Side-chain edits in a minibinder against phosphopantetheine adenylyltransferase

The target is phosphopantetheine adenylyltransferase from Actinomycetaceae: MRVLFAGSFDPITIGHADIITRAASFADELVVAVGVNPKKKYMFDQDKRVDMVNAVVAQLGNVRTVKMEGTLIDCAKSNDVSFIVKGVRSQSDVDTELAQAAVNRDLGGVETLFIPSLPELSLVSSSMVRELVHLGLSVSRYVPNEIEPFVAQNRAKKGH

The starting design is a minibinder of 64 residues: LHLGKNEQALVAKKNGKVLIILKVDFKKAKEDPKFRKNAKELVKKFYKKGLIDKKTFDKFMKLL

The site centres on a target strand running from T112 to P116, which pairs with the binder's second strand. The binder's second helix covers a largely hydrophobic patch of target M1, F26, F83 and L113, bordered by the acidic D28 and E111. Target V94, L98 and R105 add a helical surface. All structures and binding effects here are computed predictions, not laboratory measurements.

Round 1 changes N to K at position 38, and the result is expected to be a weaker binder. The asparagine, in the second helix, hydrogen bonds to target S82 and rests against F83. The lysine variant cannot be placed reliably on the target, so the cause is uncertain.

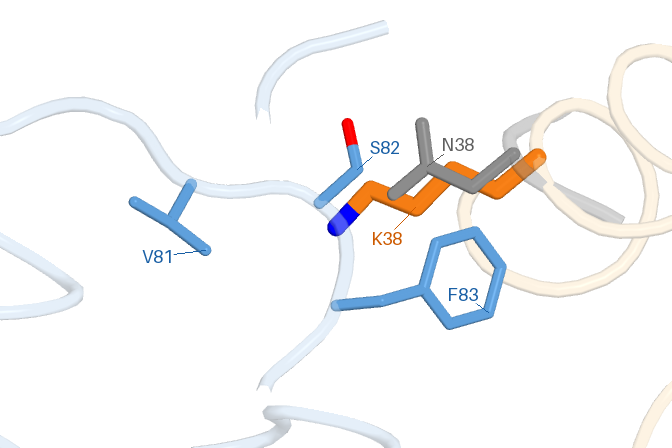
N to K at position 38, with the old side chain gray, the new one orange, and target V81, S82 and F83 blue. Dashes in these pictures mark polar contacts in a single prediction; only those that persist from model to model count as bonds in the text.

In round 2, K to Y at position 23 is predicted to stabilize the complex. On the second strand, lysine touches only target L98, whereas tyrosine also reaches V94 and F114. The ring probably covers this hydrophobic surface better than a flexible, charged chain. The edit is carried forward, although binder K28 loses its packing against target R105 and binder N38 its hydrogen bond.

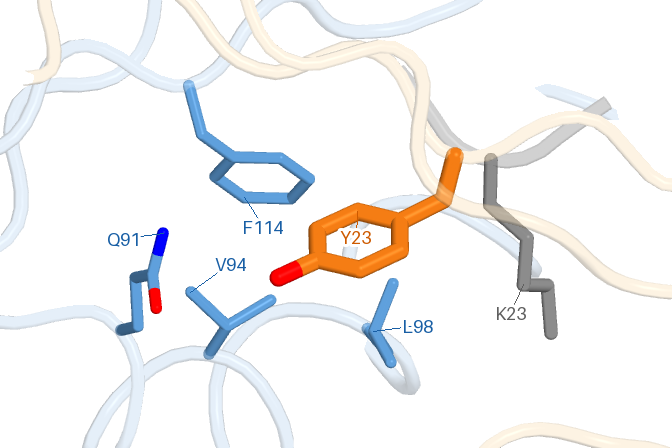
K to Y at position 23, with target Q91, V94, L98 and F114.

Round 3 tries L to M at position 1, which is predicted to be tolerated. Methionine in this terminal loop lies against target D95, which leucine only grazes. A nonpolar contact with an acidic residue plausibly adds little, and leucine stays.

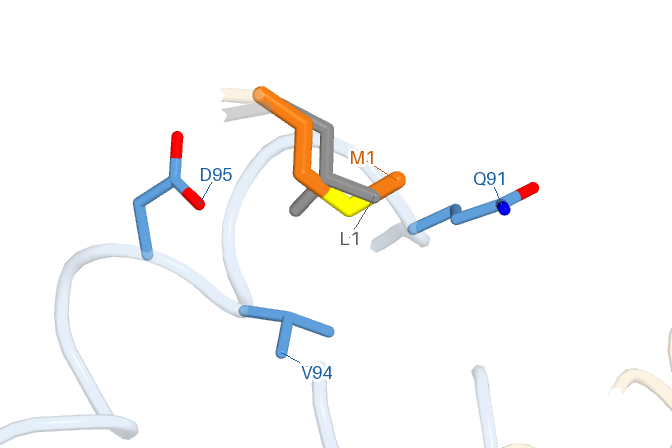
L to M at position 1, near target Q91, V94 and D95.

I to F at position 21, in round 4, is expected to leave binding unchanged. Isoleucine contacts target Q91 and P116, while phenylalanine contacts V88, V94, F114 and P116. Both keep the backbone hydrogen bond to target F114. Binder L22 loses contact with target F83, perhaps offsetting the wider coverage, and the edit is not kept.

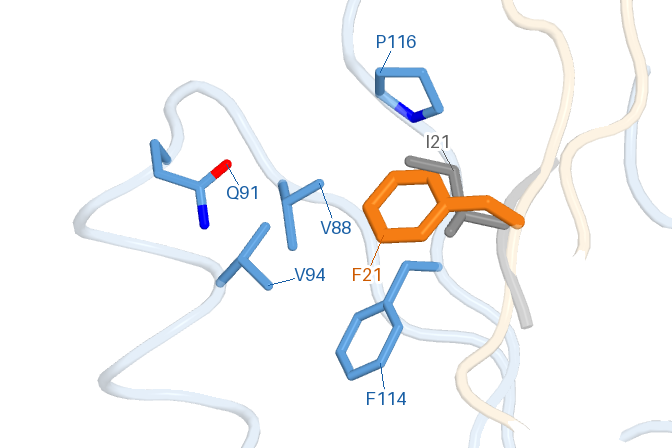
I to F at position 21, among target V88, Q91, V94, F114 and P116.

Round 5 combines I to A at position 20 with K to R at position 45, and the pair is predicted to be advantageous. On the strand, alanine still touches target F26 and L113 but not I115, and binder L22 parts from target L113. On the helix, arginine keeps lysine's contact with target M1 and salt bridge to D28, and adds a hydrogen bond to the backbone of target F26. That bond may help, as may the smaller strand residue, but neither edit is tested alone. Both enter the best design so far.

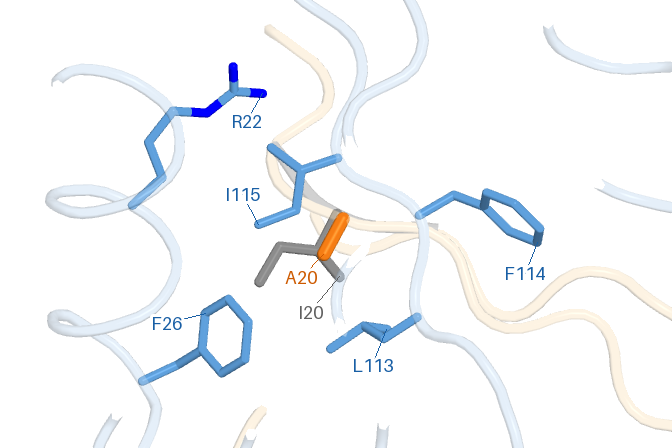
I to A at position 20, with target R22, F26, L113, F114 and I115.

In round 6, V to I at position 11 is predicted to be neutral and is set aside. Neither side chain makes a lasting target contact from this position in the first strand.

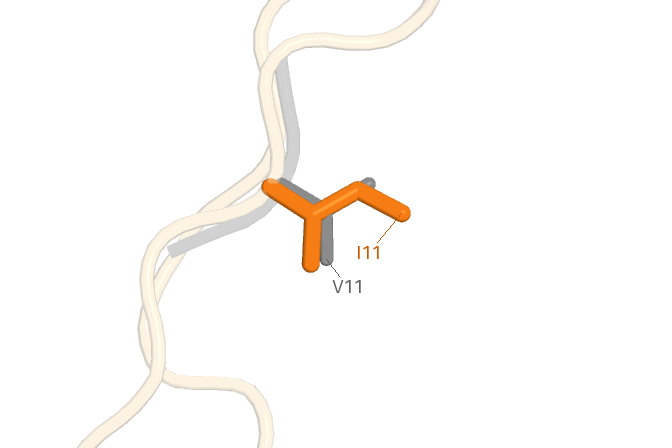
V to I at position 11, with no target residue close enough to draw.

Round 7 pairs V to W at position 18 with K to I at position 49, giving what is expected to be a weaker binder. Tryptophan retains valine's backbone hydrogen bond to target R22 and contact with P116, and isoleucine, like lysine, meets target F26. Binder R45 loses contact with target M1, but the contacts otherwise do little to explain the decline.

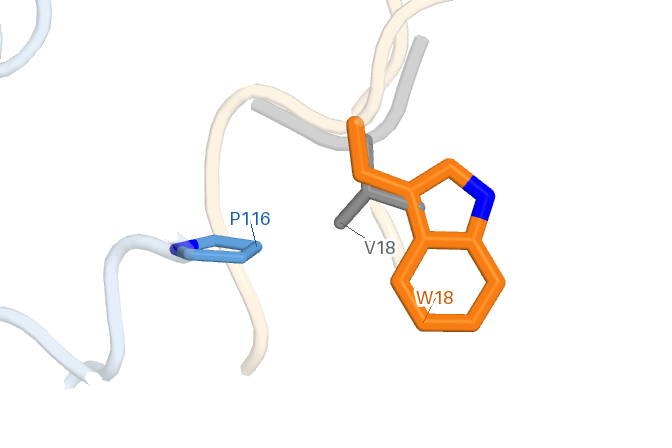
V to W at position 18, beside target P116.

Round 8 makes two edits, V to N at position 18 and R to T at position 45, which together are predicted to be tolerated. Asparagine holds the backbone bond to target R22 but leaves P116. Threonine gives up arginine's salt bridge and hydrogen bond, while binder L42 gains target L113. The arginine's polar contacts thus appear dispensable in this combination, though neither edit is adopted.

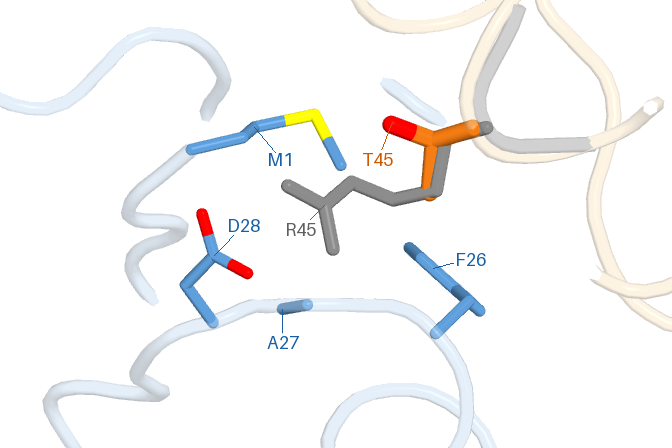
R to T at position 45, with target M1, F26, A27 and D28.

Round 9 returns to N to K at position 38, now with no predicted change in binding. Lysine keeps target F83 and loses S82, while target L113 trades its contact with binder A20 for L22 and L42. The contrast with round 1 suggests that the edits retained since then make the interface more forgiving. Asparagine remains.

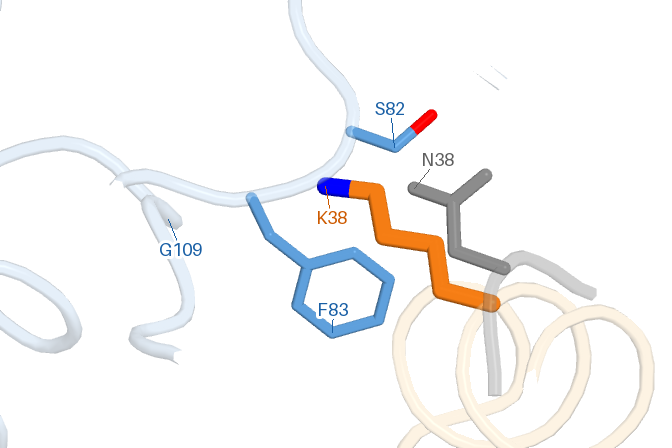
N to K at position 38, near target S82, F83 and G109.

In round 10, E to M at position 41 and L to P at position 42 are predicted to be tolerated together. Methionine removes a negative charge near target D28 and touches F83 as well as M1. Proline keeps leucine's contacts with target M1 and F83. Relief of repulsion may balance the strain proline usually brings to a helix. Neither edit is carried forward.

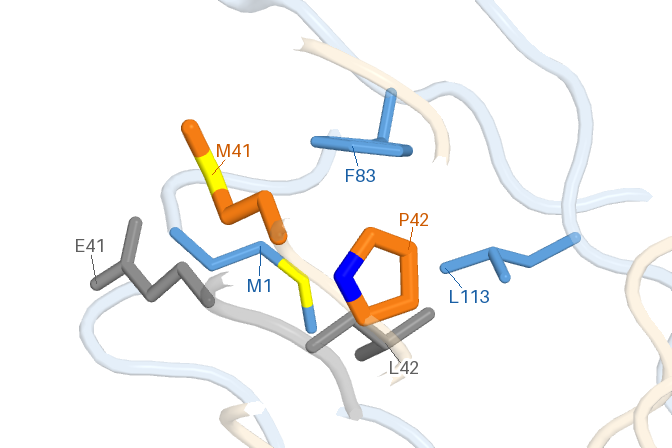
E to M at position 41 and L to P at position 42, with target M1, F83 and L113.

A to V at position 39, in round 11, is expected to bind about as well as the best design so far. Both residues only brush target F83 from the second helix, so the added bulk seems to find no use, and alanine stays.

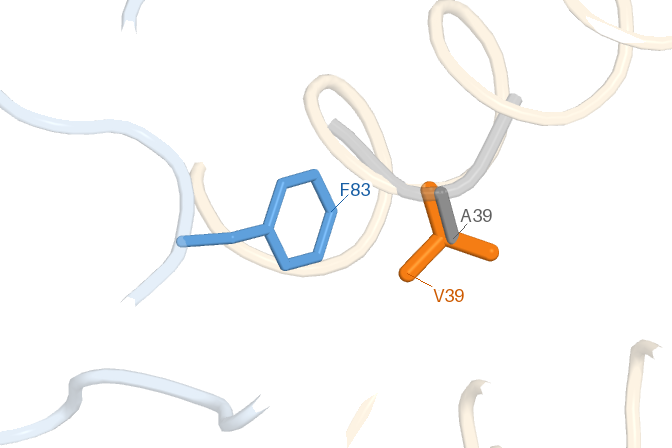
A to V at position 39, beside target F83.

Round 12 introduces L to P at position 51, which is predicted to destabilize the complex. This loop residue loses its faint contact with target F26, and binder K49 comes away from the same ring. Proline may reshape the backbone at the end of the second helix.

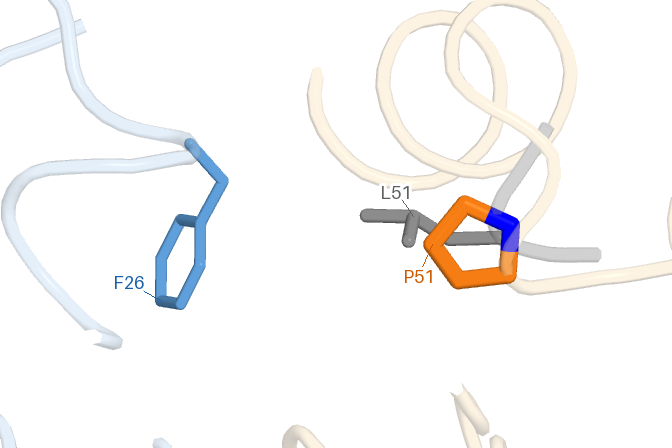
L to P at position 51, near target F26.

Round 13 changes F to I at position 35, and the design is expected to be a stronger binder. Phenylalanine, early in the second helix, touches only target E111, while isoleucine also reaches R105 and G109. Binder K28 now packs against target R105 without their charges lying close. The smaller, branched side chain may let this edge settle more snugly, and the edit is retained.

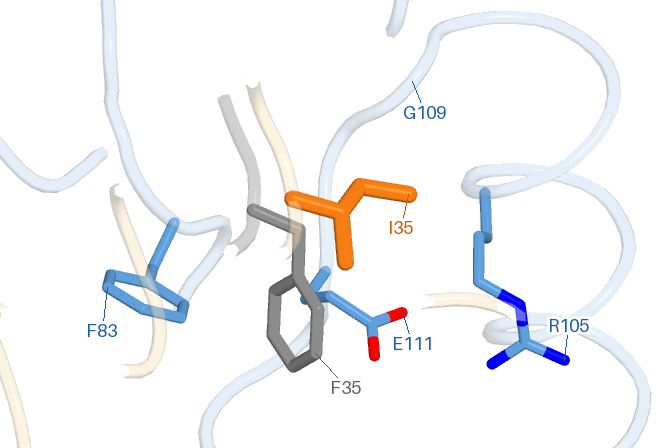
F to I at position 35, with target F83, R105, G109 and E111.

In round 14, L to I at position 22 and F to S at position 46 are predicted to be severely damaging. The strand residue switches from target F83 to L113, and serine scarcely reaches target F26, against which phenylalanine packs. Binder L19 and A20 also lose that ring. Uncovering it is a plausible cause, though the edits are not separated. New salt bridges from binder E7 and D25 to target R105 do not compensate.

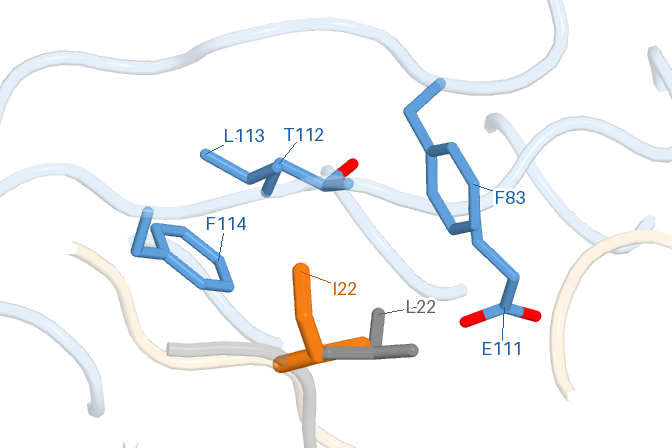
L to I at position 22, with target F83 and E111 through F114.

Round 15 joins N to E at position 38 with L to K at position 42, and a far weaker binder is expected. The original helix residues together cover target M1, S82 and F83, but the variant has no dependable bound structure. Placing charges against this mostly nonpolar patch is probably costly.

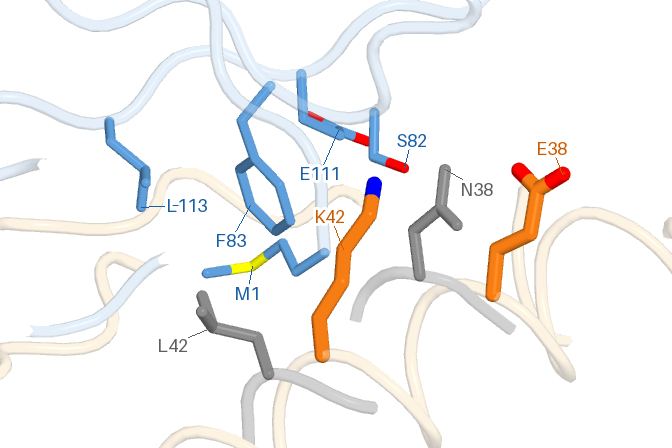
N to E at position 38 and L to K at position 42, with target M1, S82, F83, E111 and L113.

D to T at position 32 and K to G at position 49, in round 16, are predicted to be tolerated but are not kept. The loop aspartate's marginal contact with target G109 disappears, as does lysine's contact with target F26. Both positions appear peripheral, although new contacts from binder L22 and L42 to target L113 may mask a loss.

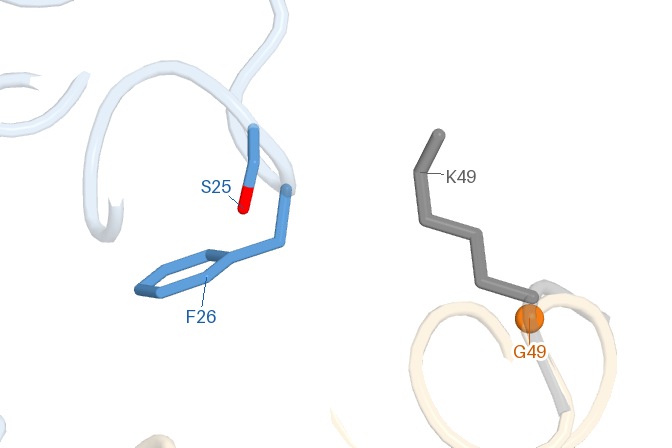
K to G at position 49, near target S25 and F26.

Round 17 tests L to F at position 19, with no expected gain or loss in binding. Either strand residue contacts target R22 and F26 and forms a backbone hydrogen bond to R22. Changes elsewhere may cancel, as binder K34 gains a salt bridge to target D80 while binder V18 loses its hydrogen bond. Leucine is retained.

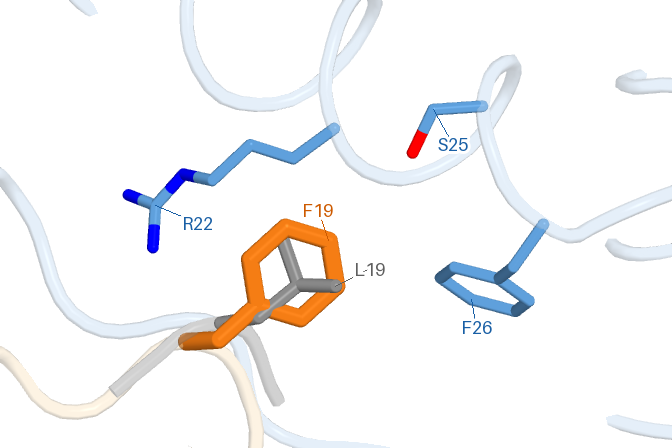
L to F at position 19, with target R22, S25 and F26.

In round 18, L to K at position 42 alone is predicted to destabilize the complex greatly. Leucine sits against target M1 and F83, whereas the lysine variant finds no convincing placement. This edit could therefore account for round 15. Because nonpolar proline is tolerated here in round 10, alongside another edit, burial of a charge is the likelier problem than loss of leucine's exact shape.

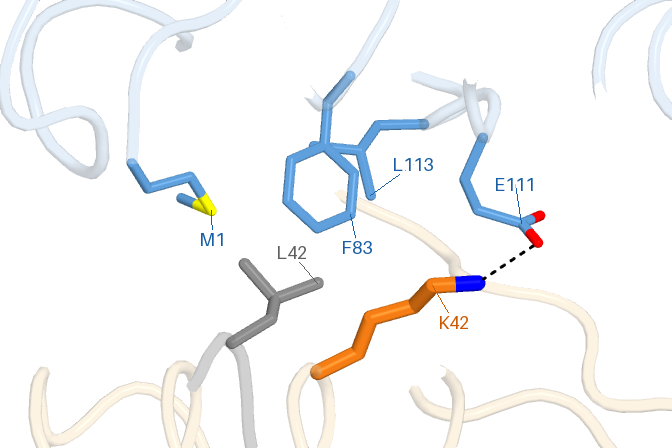
L to K at position 42, with target M1, F83, E111 and L113.

Round 19 combines I to P at position 21 with Y to P at position 23, which is predicted to be highly damaging. Binder P21 keeps a backbone hydrogen bond to target F114 and touches F114 and P116. Binder P23 contacts target L98 and F114 but loses V94. Two prolines probably strain the pairing strand, and removing the tyrosine ring may add to the cost.

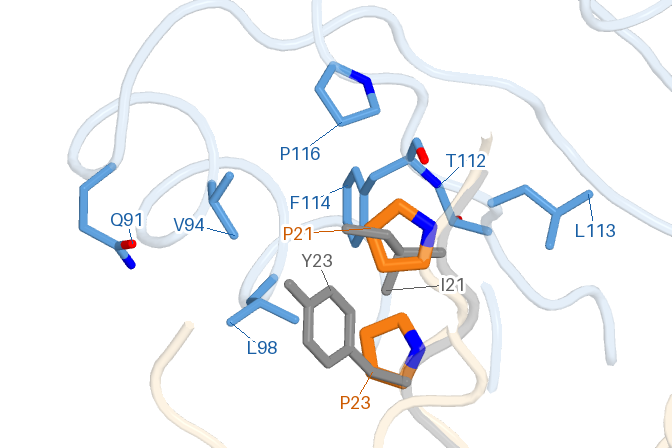
I to P at position 21 and Y to P at position 23, with target V94, L98, F114 and P116.

The best design overall comes from round 13: LHLGKNEQALVAKKNGKVLAILYVDFKKAKEDPKIRKNAKELVKRFYKKGLIDKKTFDKFMKLL

It carries I to A at position 20, K to Y at position 23, F to I at position 35 and K to R at position 45. Its interface is modelled with confidence, and it is expected to be a far stronger binder than the start.

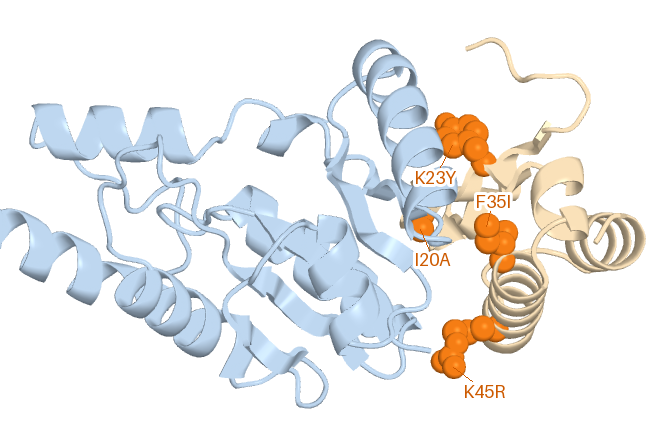
The final complex, with the target pale blue, the binder pale orange and the side chains that differ from the start as orange spheres.

For this target, the predictions favor a binder strand that pairs with target F114 through the backbone at position 21, with tyrosine at position 23 covering target V94, L98 and F114. On the helix, they favor isoleucine over phenylalanine at position 35 and a nonpolar residue at position 42 against target M1 and F83. Leucine at 22 with phenylalanine at 46, facing target F83 and F26 respectively, is supported only as a pair. So is alanine at 20 with arginine at 45, whose salt bridge appears optional. Changes tried at positions 1, 11, 19 and 39 offer no predicted gain. The edits to avoid are lysine at 42, proline at 51, prolines at both 21 and 23, tryptophan at 18 combined with isoleucine at 49, and combinations that strip several hydrophobic contacts from target F26.